# Side-chain replacements in a minibinder for a cysteine-rich secretory family protein

The target is a cysteine-rich secretory family protein from Actinomycetes, or possibly one domain of it. Its binding site spans helices, strands and neighbouring loops, and the binder is a 66-residue minibinder.

Target sequence: MSPRHRKPTRTRRLVLATVTLGVLAHINQARAANGVPAFTLSAELSTASYHAVMAGGRGLSHQCPGEAGLGERCTAAGVSWTAAGENIGRGNASGNAASILQAANGLTDLMLAEVPPNDGHRRNLLDPAFKRIGLAVTRGGDGRVWFTQDFVN

Starting binder: RRRRRRRLNGRLVVVYEKSGNSSFLYFYRDDDDDDDDDVIYRFRFAPDGRIFRIDAEGREYEVEII

Computed backbone of the complex, before any changes:
């Protein structure tokens, strides 16, 4: 059977939508615990959060060859901004919502556990100057999970 | 073994532990009873800088953040 004839299932789309809401809730719980107002989820920014993060299959990149940089991607998505940031993670999960959510939340907590001076991911997640967040979570058939967090003021 | 305990957000507690050539982060949900040792996530930091998530069966899966 050719991959070109395979249709995405309704269950897969529901799983990813459920995971996104749980990821947002988890991040906003961390912000509340640190005295910072909750992020608003931006659907426009979330579509820009899907980009070619997988460069050559070996590592992550904020800007893969041929891609626009973060700021241009945010502008192209119709987002008005003066400050932007991005965190990216790769993990692994089984093909169900609970496992994927735990993988994404685990990456977030790894970022939140950072200590100075190498705490850039934590600073993005807890920066009161950022007001809106874009989220992209995907899982491939091999179990790899790709997770992008984009922040704008 | 050397251990440092830090509250991360709400009931989530992180424990840093150094064992052999690796460092570990353990994440717990902290509540008021004797079941405070429920580990949610465990990560190992290898000497070469790679990070692995460890499941309940001890299997390791490489993770990455940038």
């Amino acid at each position: 059977m050719s991959p070109r004839h395979r249709k995405p299932t309704r269950t897969r789309r529901l799983v990813l939508a459920t995971v996104t809401l749980g990821v947002l809730a988890h991040i906003n719980q961390a912000r509340a615990a640190n005295g910072v107002p909750a992020f608003t989820l931006s659907a426009e920014l979330s579509t820009a959060s899907y980009h070619a993060v997988m460069a050559g299959g070996r590592g992550l990149s904020h800007q893969c060859p041929g891609e626009a940089g973060l700021g241009e991607r945010c502008t192209a998505a119709g987002v008005s901004w003066t400050a932007a940031g991005e965190n990216i993670g790769r993990g692994n999960a089984s093909g169900n919502a609970a496992s994927i959510l735990q993988a994404a939340n685990g990456l977030t907590d790894l970022m939140l556990a950072e200590v100075p001076p190498n705490d850039g991911h934590r600073r993005n997640l807890l920066d009161p100057a950022f007001k809106r967040i874009g989220l992209a979570v995907t899982r491939g058939g091999d179990g790899r999970v790709w997770f992008t967090q984009d922040f704008v003021n | 073994r050397r251990r440092r305990r830090r509250r991360l957000n709400g009931r989530l507690v992180v424990v840093y532990e150094k064992s052999g050539n690796s460092s570990f982060l353990y994440f717990y949900r902290d509540d008021d009873d004797d079941d405070d040792d429920d580990v949610i996530y465990r990560f190992r930091f290898a000497p070469d800088g790679r990070i692995f998530r460890i499941d309940a069966e001890g299997r390791e899966y490489e993770v990455e953040i940038i």

All structures and binding changes here are computed predictions, not laboratory observations. Each variant is built from and compared with the working design, the best so far. Replacements always refer to binder residues.

## Phe43→Tyr and Glu62→Pro

Do Phe43→Tyr and Glu62→Pro affect binding?

Prediction: They seem to; binding improves.

Tyr43 keeps phenylalanine's packing against target Leu110, and its hydroxyl can now hydrogen-bond to the backbone of target Gly106. Position 62 remains peripheral. Elsewhere, binder Arg6 and Tyr16 gain hydrogen bonds to the target backbone, while Ile40 loses its own. Neither replacement can be credited alone, and both enter the working design.

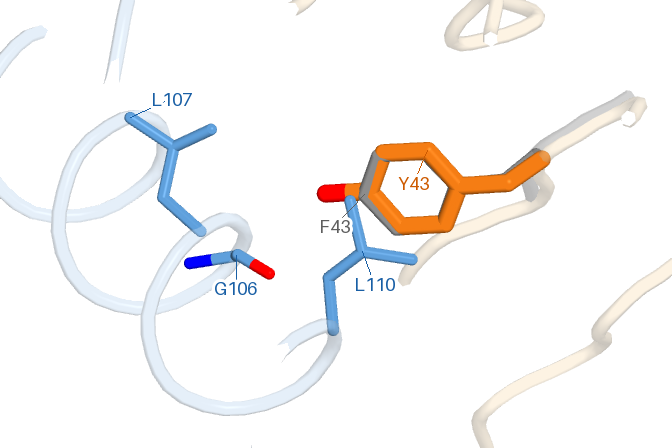
Phe43→Tyr beside target Gly106, Leu107 and Leu110, with the old side chain gray, the new one orange and target residues blue. Throughout, dashed lines are the polar contacts of just the one model drawn; some don't hold up in repeat predictions, and the text doesn't count them.

## Leu8→Gln and Phe27→Met

Imagine the working design with Leu8→Gln and Phe27→Met. How would its affinity compare?

Prediction: Much lower.

Leu8 rests on target Leu112, whereas polar Gln8 finds no lasting partner. Met27 still touches target Asp109 but trades Ala113 for Leu110, and binder Arg6 loses its backbone hydrogen bonds. Poorer nonpolar packing at either position may be responsible.

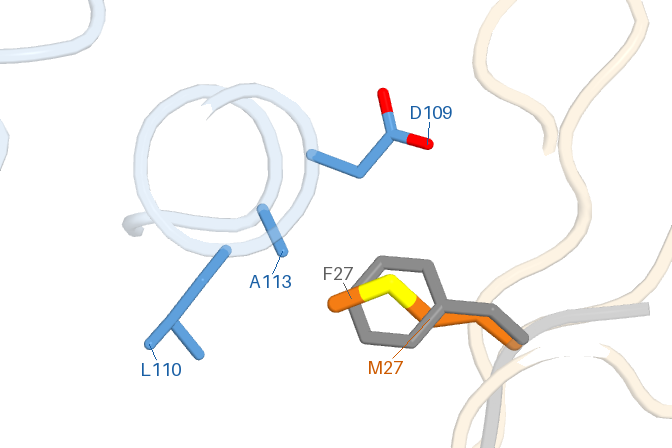
Phe27→Met with target Asp109, Leu110 and Ala113.

## Tyr16→Lys

Could Tyr16→Lys give a tighter hold?

Prediction: No, the hold stays similar.

Tyr16 hydrogen-bonds to the backbone of target Ala113 and lies against Val115. Lysine keeps neither contact, and Arg6's hydrogen bonds also go. New packing by binder Leu8 and Asn9 may compensate, but the working design keeps tyrosine.

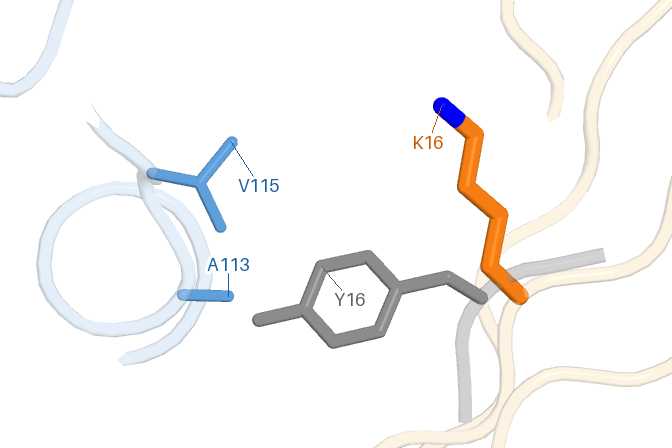
Tyr16→Lys with target Ala113 and Val115.

## Arg6→Leu and Ile66→Ser

What affinity change is expected from Arg6→Leu with Ile66→Ser?

Prediction: A large decrease.

Leucine's side chain cannot supply arginine's hydrogen bonds to the backbone of target Leu112 and Glu114. Ser66 preserves the main-chain bonds to target Ile88 and His121, but no longer packs against Ser61 and His62. Either loss could matter.

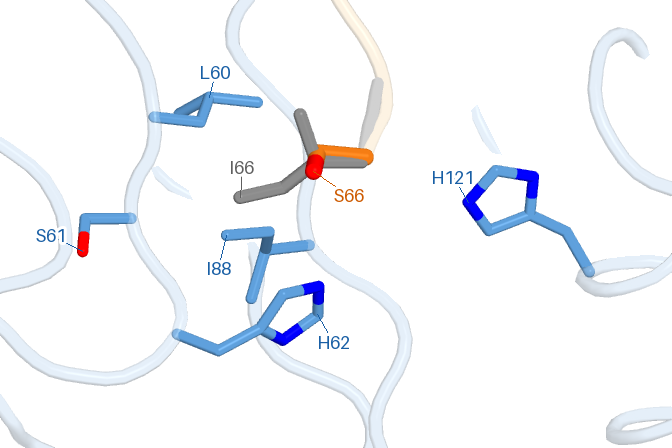
Ile66→Ser among target Leu60, Ser61, His62, Ile88 and His121.

## Arg6→Lys and Phe27→Leu

Which way does affinity move with Arg6→Lys and Phe27→Leu?

Prediction: Sharply downward.

Lysine retains the positive charge but only grazes target Glu114 and Val115, without arginine's hydrogen bonds. Leu27 keeps target Asp109 and loses Ala113. Charge and greasiness alone appear insufficient, although the two effects cannot be separated.

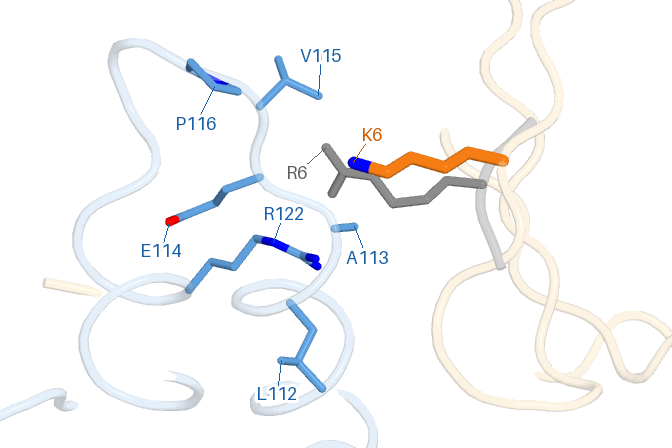
Arg6→Lys near target Leu112, Ala113, Glu114, Val115 and Arg122.

## Arg6→Val

Does Arg6→Val alone affect binding?

Prediction: It seems to; binding weakens.

Short, nonpolar valine makes no sustained target contact. Arginine's reach and hydrogen-bonding guanidinium group therefore appear to be worth the cost of sitting near the similarly charged target Arg122.

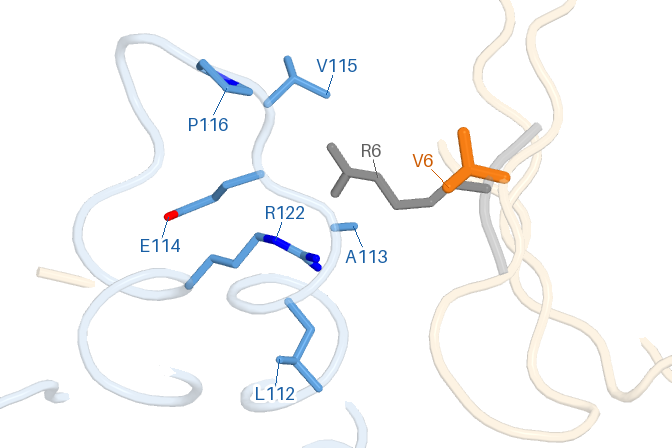
Arg6→Val near target Leu112, Ala113, Glu114, Val115 and Arg122.

## Leu12→Arg and Pro62→Arg

How would a version with Leu12→Arg and Pro62→Arg compare in affinity?

Prediction: It would be lower.

Arg12 turns leucine's packing on target Asp109 into a salt bridge and reaches target His26. Arg62, however, puts positive charge near target Arg90, which proline merely brushes. Repulsion there may outweigh the bridge, or arginine may simply suit position 12 poorly.

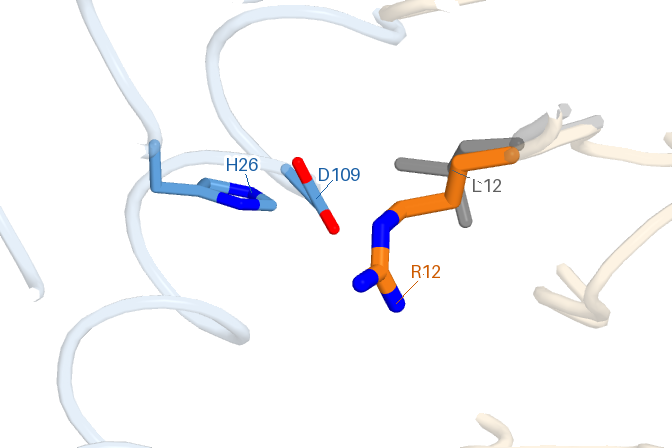
Leu12→Arg with target His26 and Asp109.

## Val63→Pro

Could Val63→Pro tighten the hold?

Prediction: No, it becomes far looser.

Val63 sits in a loop, lightly touching target Arg90, Gly91, Leu107 and Leu110. With proline, no reliable bound arrangement emerges, so new contacts cannot be read. Proline's constrained backbone might distort the adjoining binder strand, residues 64 to 66, which pairs with a target strand.

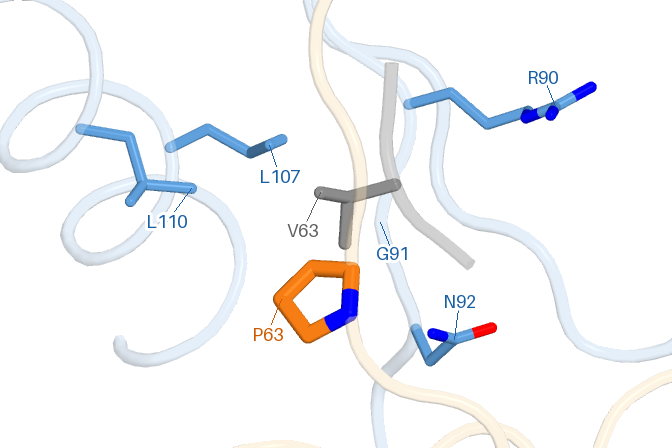
Val63→Pro near target Arg90, Gly91, Asn92, Leu107 and Leu110.

## Leu12→Lys and Glu64→Arg

What is the expected affinity change for Leu12→Lys with Glu64→Arg?

Prediction: A large decrease.

Lys12 loses leucine's contact with target Asp109. Arg64 keeps the main-chain hydrogen bond to target Arg90 but forfeits glutamate's salt bridge, and the binder shifts position. The charge reversal is a plausible cause, though it is not isolated.

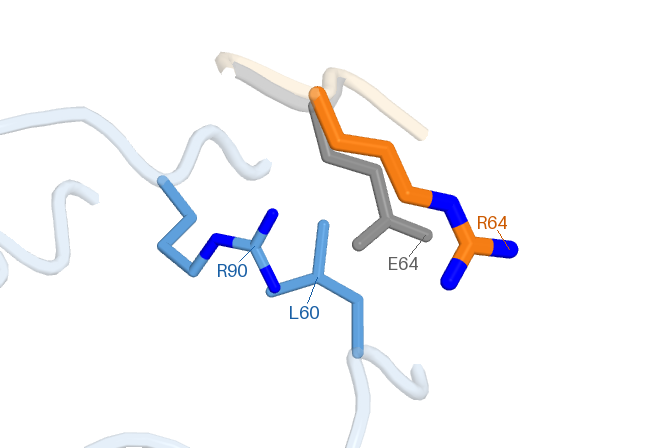
Glu64→Arg with target Leu60 and Arg90.

## Leu12→Phe

In which direction does Leu12→Phe move affinity?

Prediction: Downward.

The ring keeps contact with target Asp109 and adds His26. Meanwhile, binder Arg6 loses its hydrogen bonds and Val14 leaves target Ala113, suggesting that a local gain unsettles the neighbouring interface.

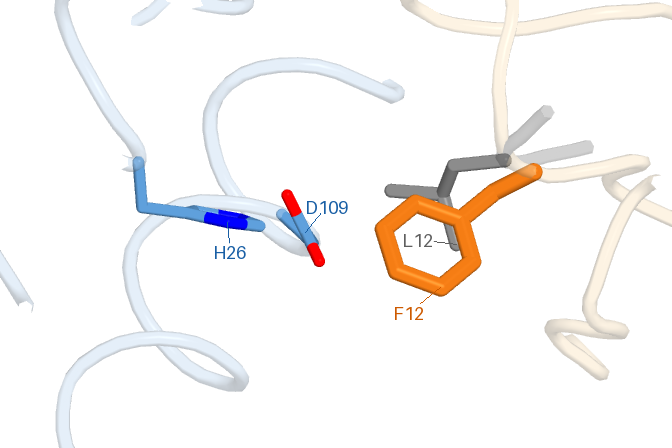
Leu12→Phe with target His26 and Asp109.

## Leu25→Phe

Does Leu25→Phe change binding?

Prediction: Apparently so; binding weakens.

Leucine skims target Leu110 and Ala113, while phenylalanine skims only Ala113. Binder Tyr16 loses its hydrogen bond to target Ala113, as does Arg6 to target Leu112. The bulkier ring may displace its neighbours without adding useful packing of its own.

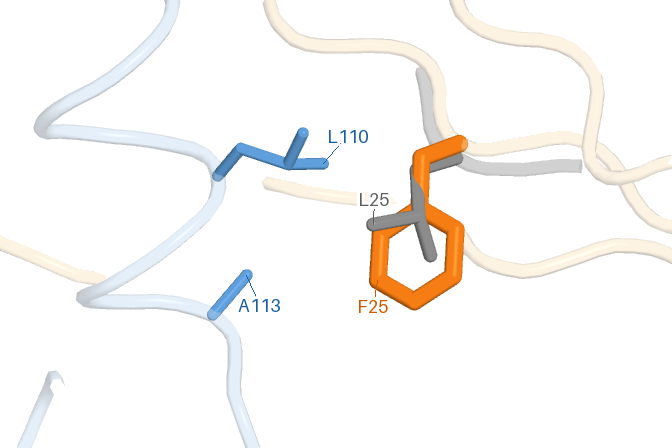
Leu25→Phe with target Leu110 and Ala113.

## Gly10→Asn

Picture the working design with only Gly10→Asn. How would its affinity compare?

Prediction: It would be higher.

This loop glycine just brushes target Ala33, and asparagine has no persistent target contact. Binder Arg6 gains packing on target Arg122, while Tyr41 loses a hydrogen bond to target Asp109 and Ile65 loses packing on target Leu110. These contacts do not explain the gain. Asn10 joins the working design.

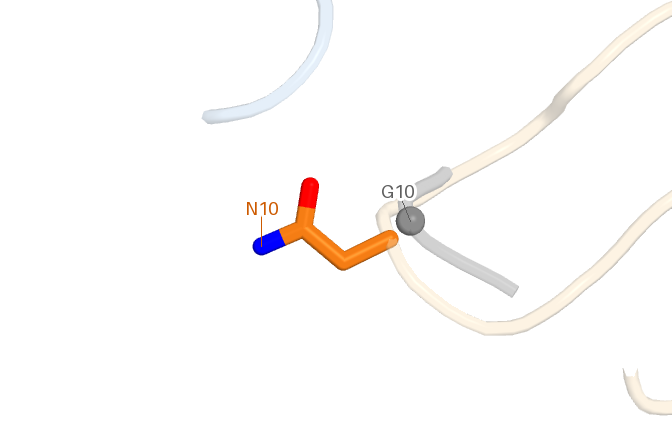
Gly10→Asn, with no target residue near enough to draw.

## Arg11→Asn and Ile66→Leu

Could Arg11→Asn with Ile66→Leu strengthen the hold?

Prediction: No, it stays similar.

Loop position 11 stays clear of the target with either residue. Leu66 reproduces isoleucine's packing on target Leu60, Ser61, His62 and Ile88, along with its main-chain bonds. Neither replacement is carried forward.

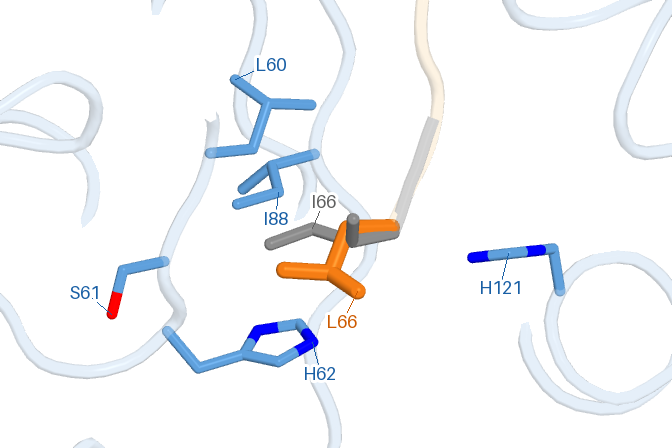
Ile66→Leu among target Leu60, Ser61, His62, Ile88 and His121.

## Leu12→Ile and Ile66→Leu

What should Leu12→Ile with Ile66→Leu do to affinity?

Prediction: Decrease it.

Either residue at 12 only grazes target His26 and Asp109. Leu66 loses packing on target Ile88, and binder Tyr16 loses its contacts with target Ala113. Since Leu66 is tolerated in the preceding variant, Ile12 is the likelier cause, perhaps acting indirectly.

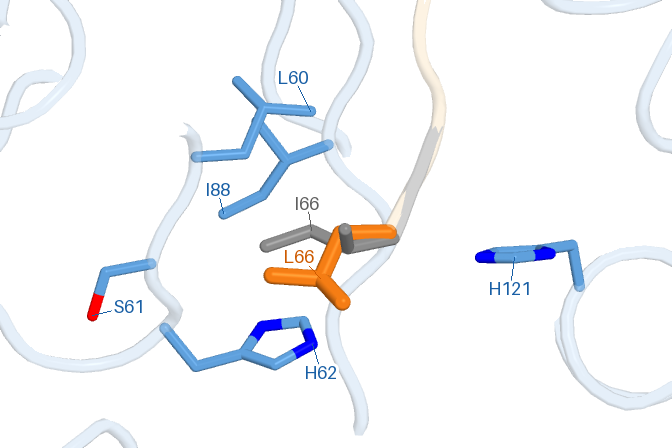
Ile66→Leu with target Leu60, Ser61, His62, Ile88 and His121.

## Asn9→Ser and Tyr16→Arg

Where does affinity go with Asn9→Ser and Tyr16→Arg?

Prediction: Downward.

The shorter Ser9 reduces asparagine's packing on target Gln29 to a light touch. Arg16 likewise only brushes target Ala113 and Val115, without tyrosine's hydrogen bond. Either could contribute.

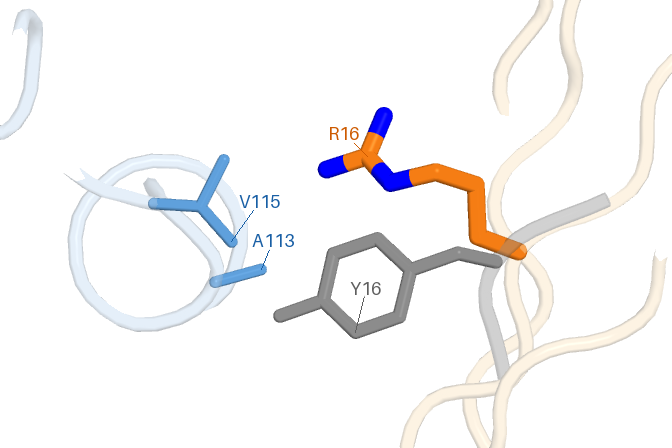
Tyr16→Arg with target Ala113 and Val115.

## Ile66→Leu

Does Ile66→Leu affect binding by itself?

Prediction: It does not appear to.

Leucine gives up packing on target Ile88 but keeps Leu60, Ser61, His62 and the main-chain bonds. This tolerance strengthens the case against Ile12 in the earlier pair. The working design retains Ile66.

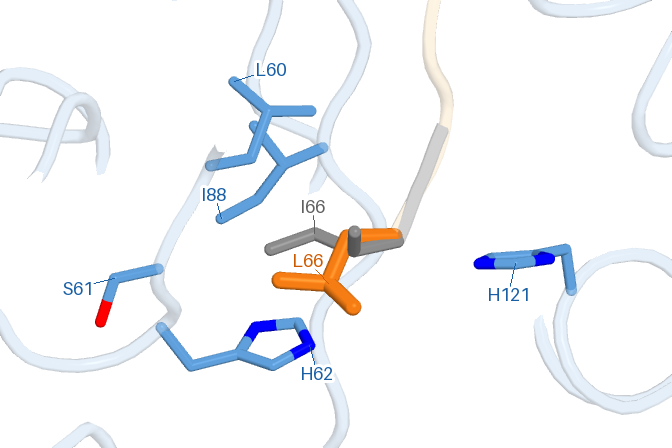
Ile66→Leu beside target Leu60, Ser61, His62, Ile88 and His121.

## Ile40→Leu

Suppose only Ile40→Leu is introduced. How would affinity compare?

Prediction: Roughly unchanged.

Isoleucine's glancing contact with target Gln102 disappears. Binder Tyr41 also leaves that residue but regains its hydrogen bond to target Asp109, and Ile65 again packs on target Leu110. Position 40 seems peripheral, and isoleucine stays.

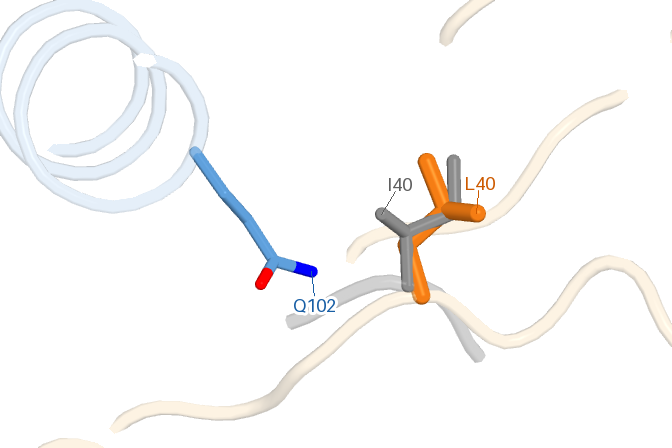
Ile40→Leu with target Gln102.

## Tyr16→Arg and Ile66→Leu

Could Tyr16→Arg with Ile66→Leu give a firmer hold?

Prediction: No, a looser one.

Arg16 keeps the hydrogen bond to target Ala113 but loses the ring's packing there and on Val115. Leu66 again leaves the side of target Ile88. Because Leu66 alone is neutral, Arg16 is the probable cause. Lost packing cannot be the whole explanation, since Lys16 is tolerated in an earlier working design.

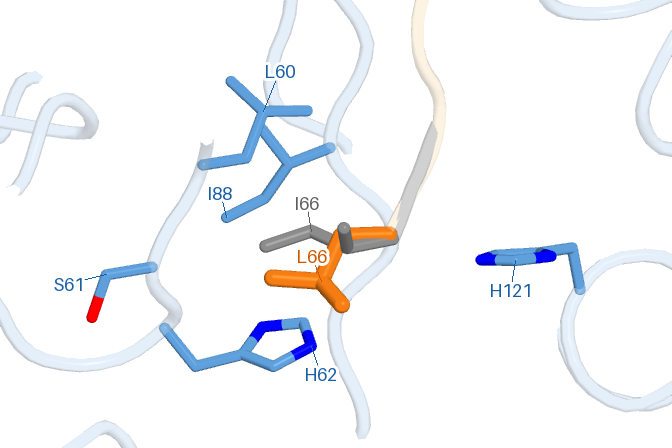
Ile66→Leu near target Leu60, Ser61, His62, Ile88 and His121.

## The resulting design

The best design overall carries Gly10→Asn, Phe43→Tyr and Glu62→Pro. It is predicted to bind better than the starting binder, with a confidently modelled interface.

Final binder: RRRRRRRLNNRLVVVYEKSGNSSFLYFYRDDDDDDDDDVIYRYRFAPDGRIFRIDAEGREYPVEII

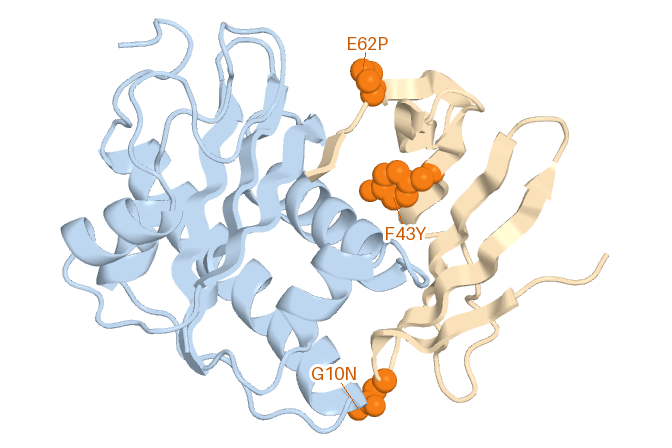
The final complex, with the target pale blue, the binder pale orange and side chains that differ from the start as orange spheres.

## What this target wants

The predictions favor nonpolar and aromatic cover over the target helix from Gly106 to Ala113, supplied by binder Leu8, Val14, Phe27, Tyr41, Tyr43, Phe45 and Ile51. At the helix's end, they favor arginine at binder position 6, hydrogen-bonding to the target backbone. Tyrosine suits position 16, although lysine is tolerated.

Binder residues 64 to 66 form another anchor, pairing with the target strand at Ile88 and Arg90. The favored side chains are glutamate at 64, opposite target Arg90, and isoleucine or leucine at 66, though the evidence against alternatives comes from paired replacements. Away from the main contacts, asparagine is preferred to glycine at 10, and leucine fares best at 12 and 25.

The predictions argue against proline at 63, phenylalanine at 12 or 25, and replacing Arg6. More tentatively, they discourage arginine at 16 and positive charge facing target Arg90.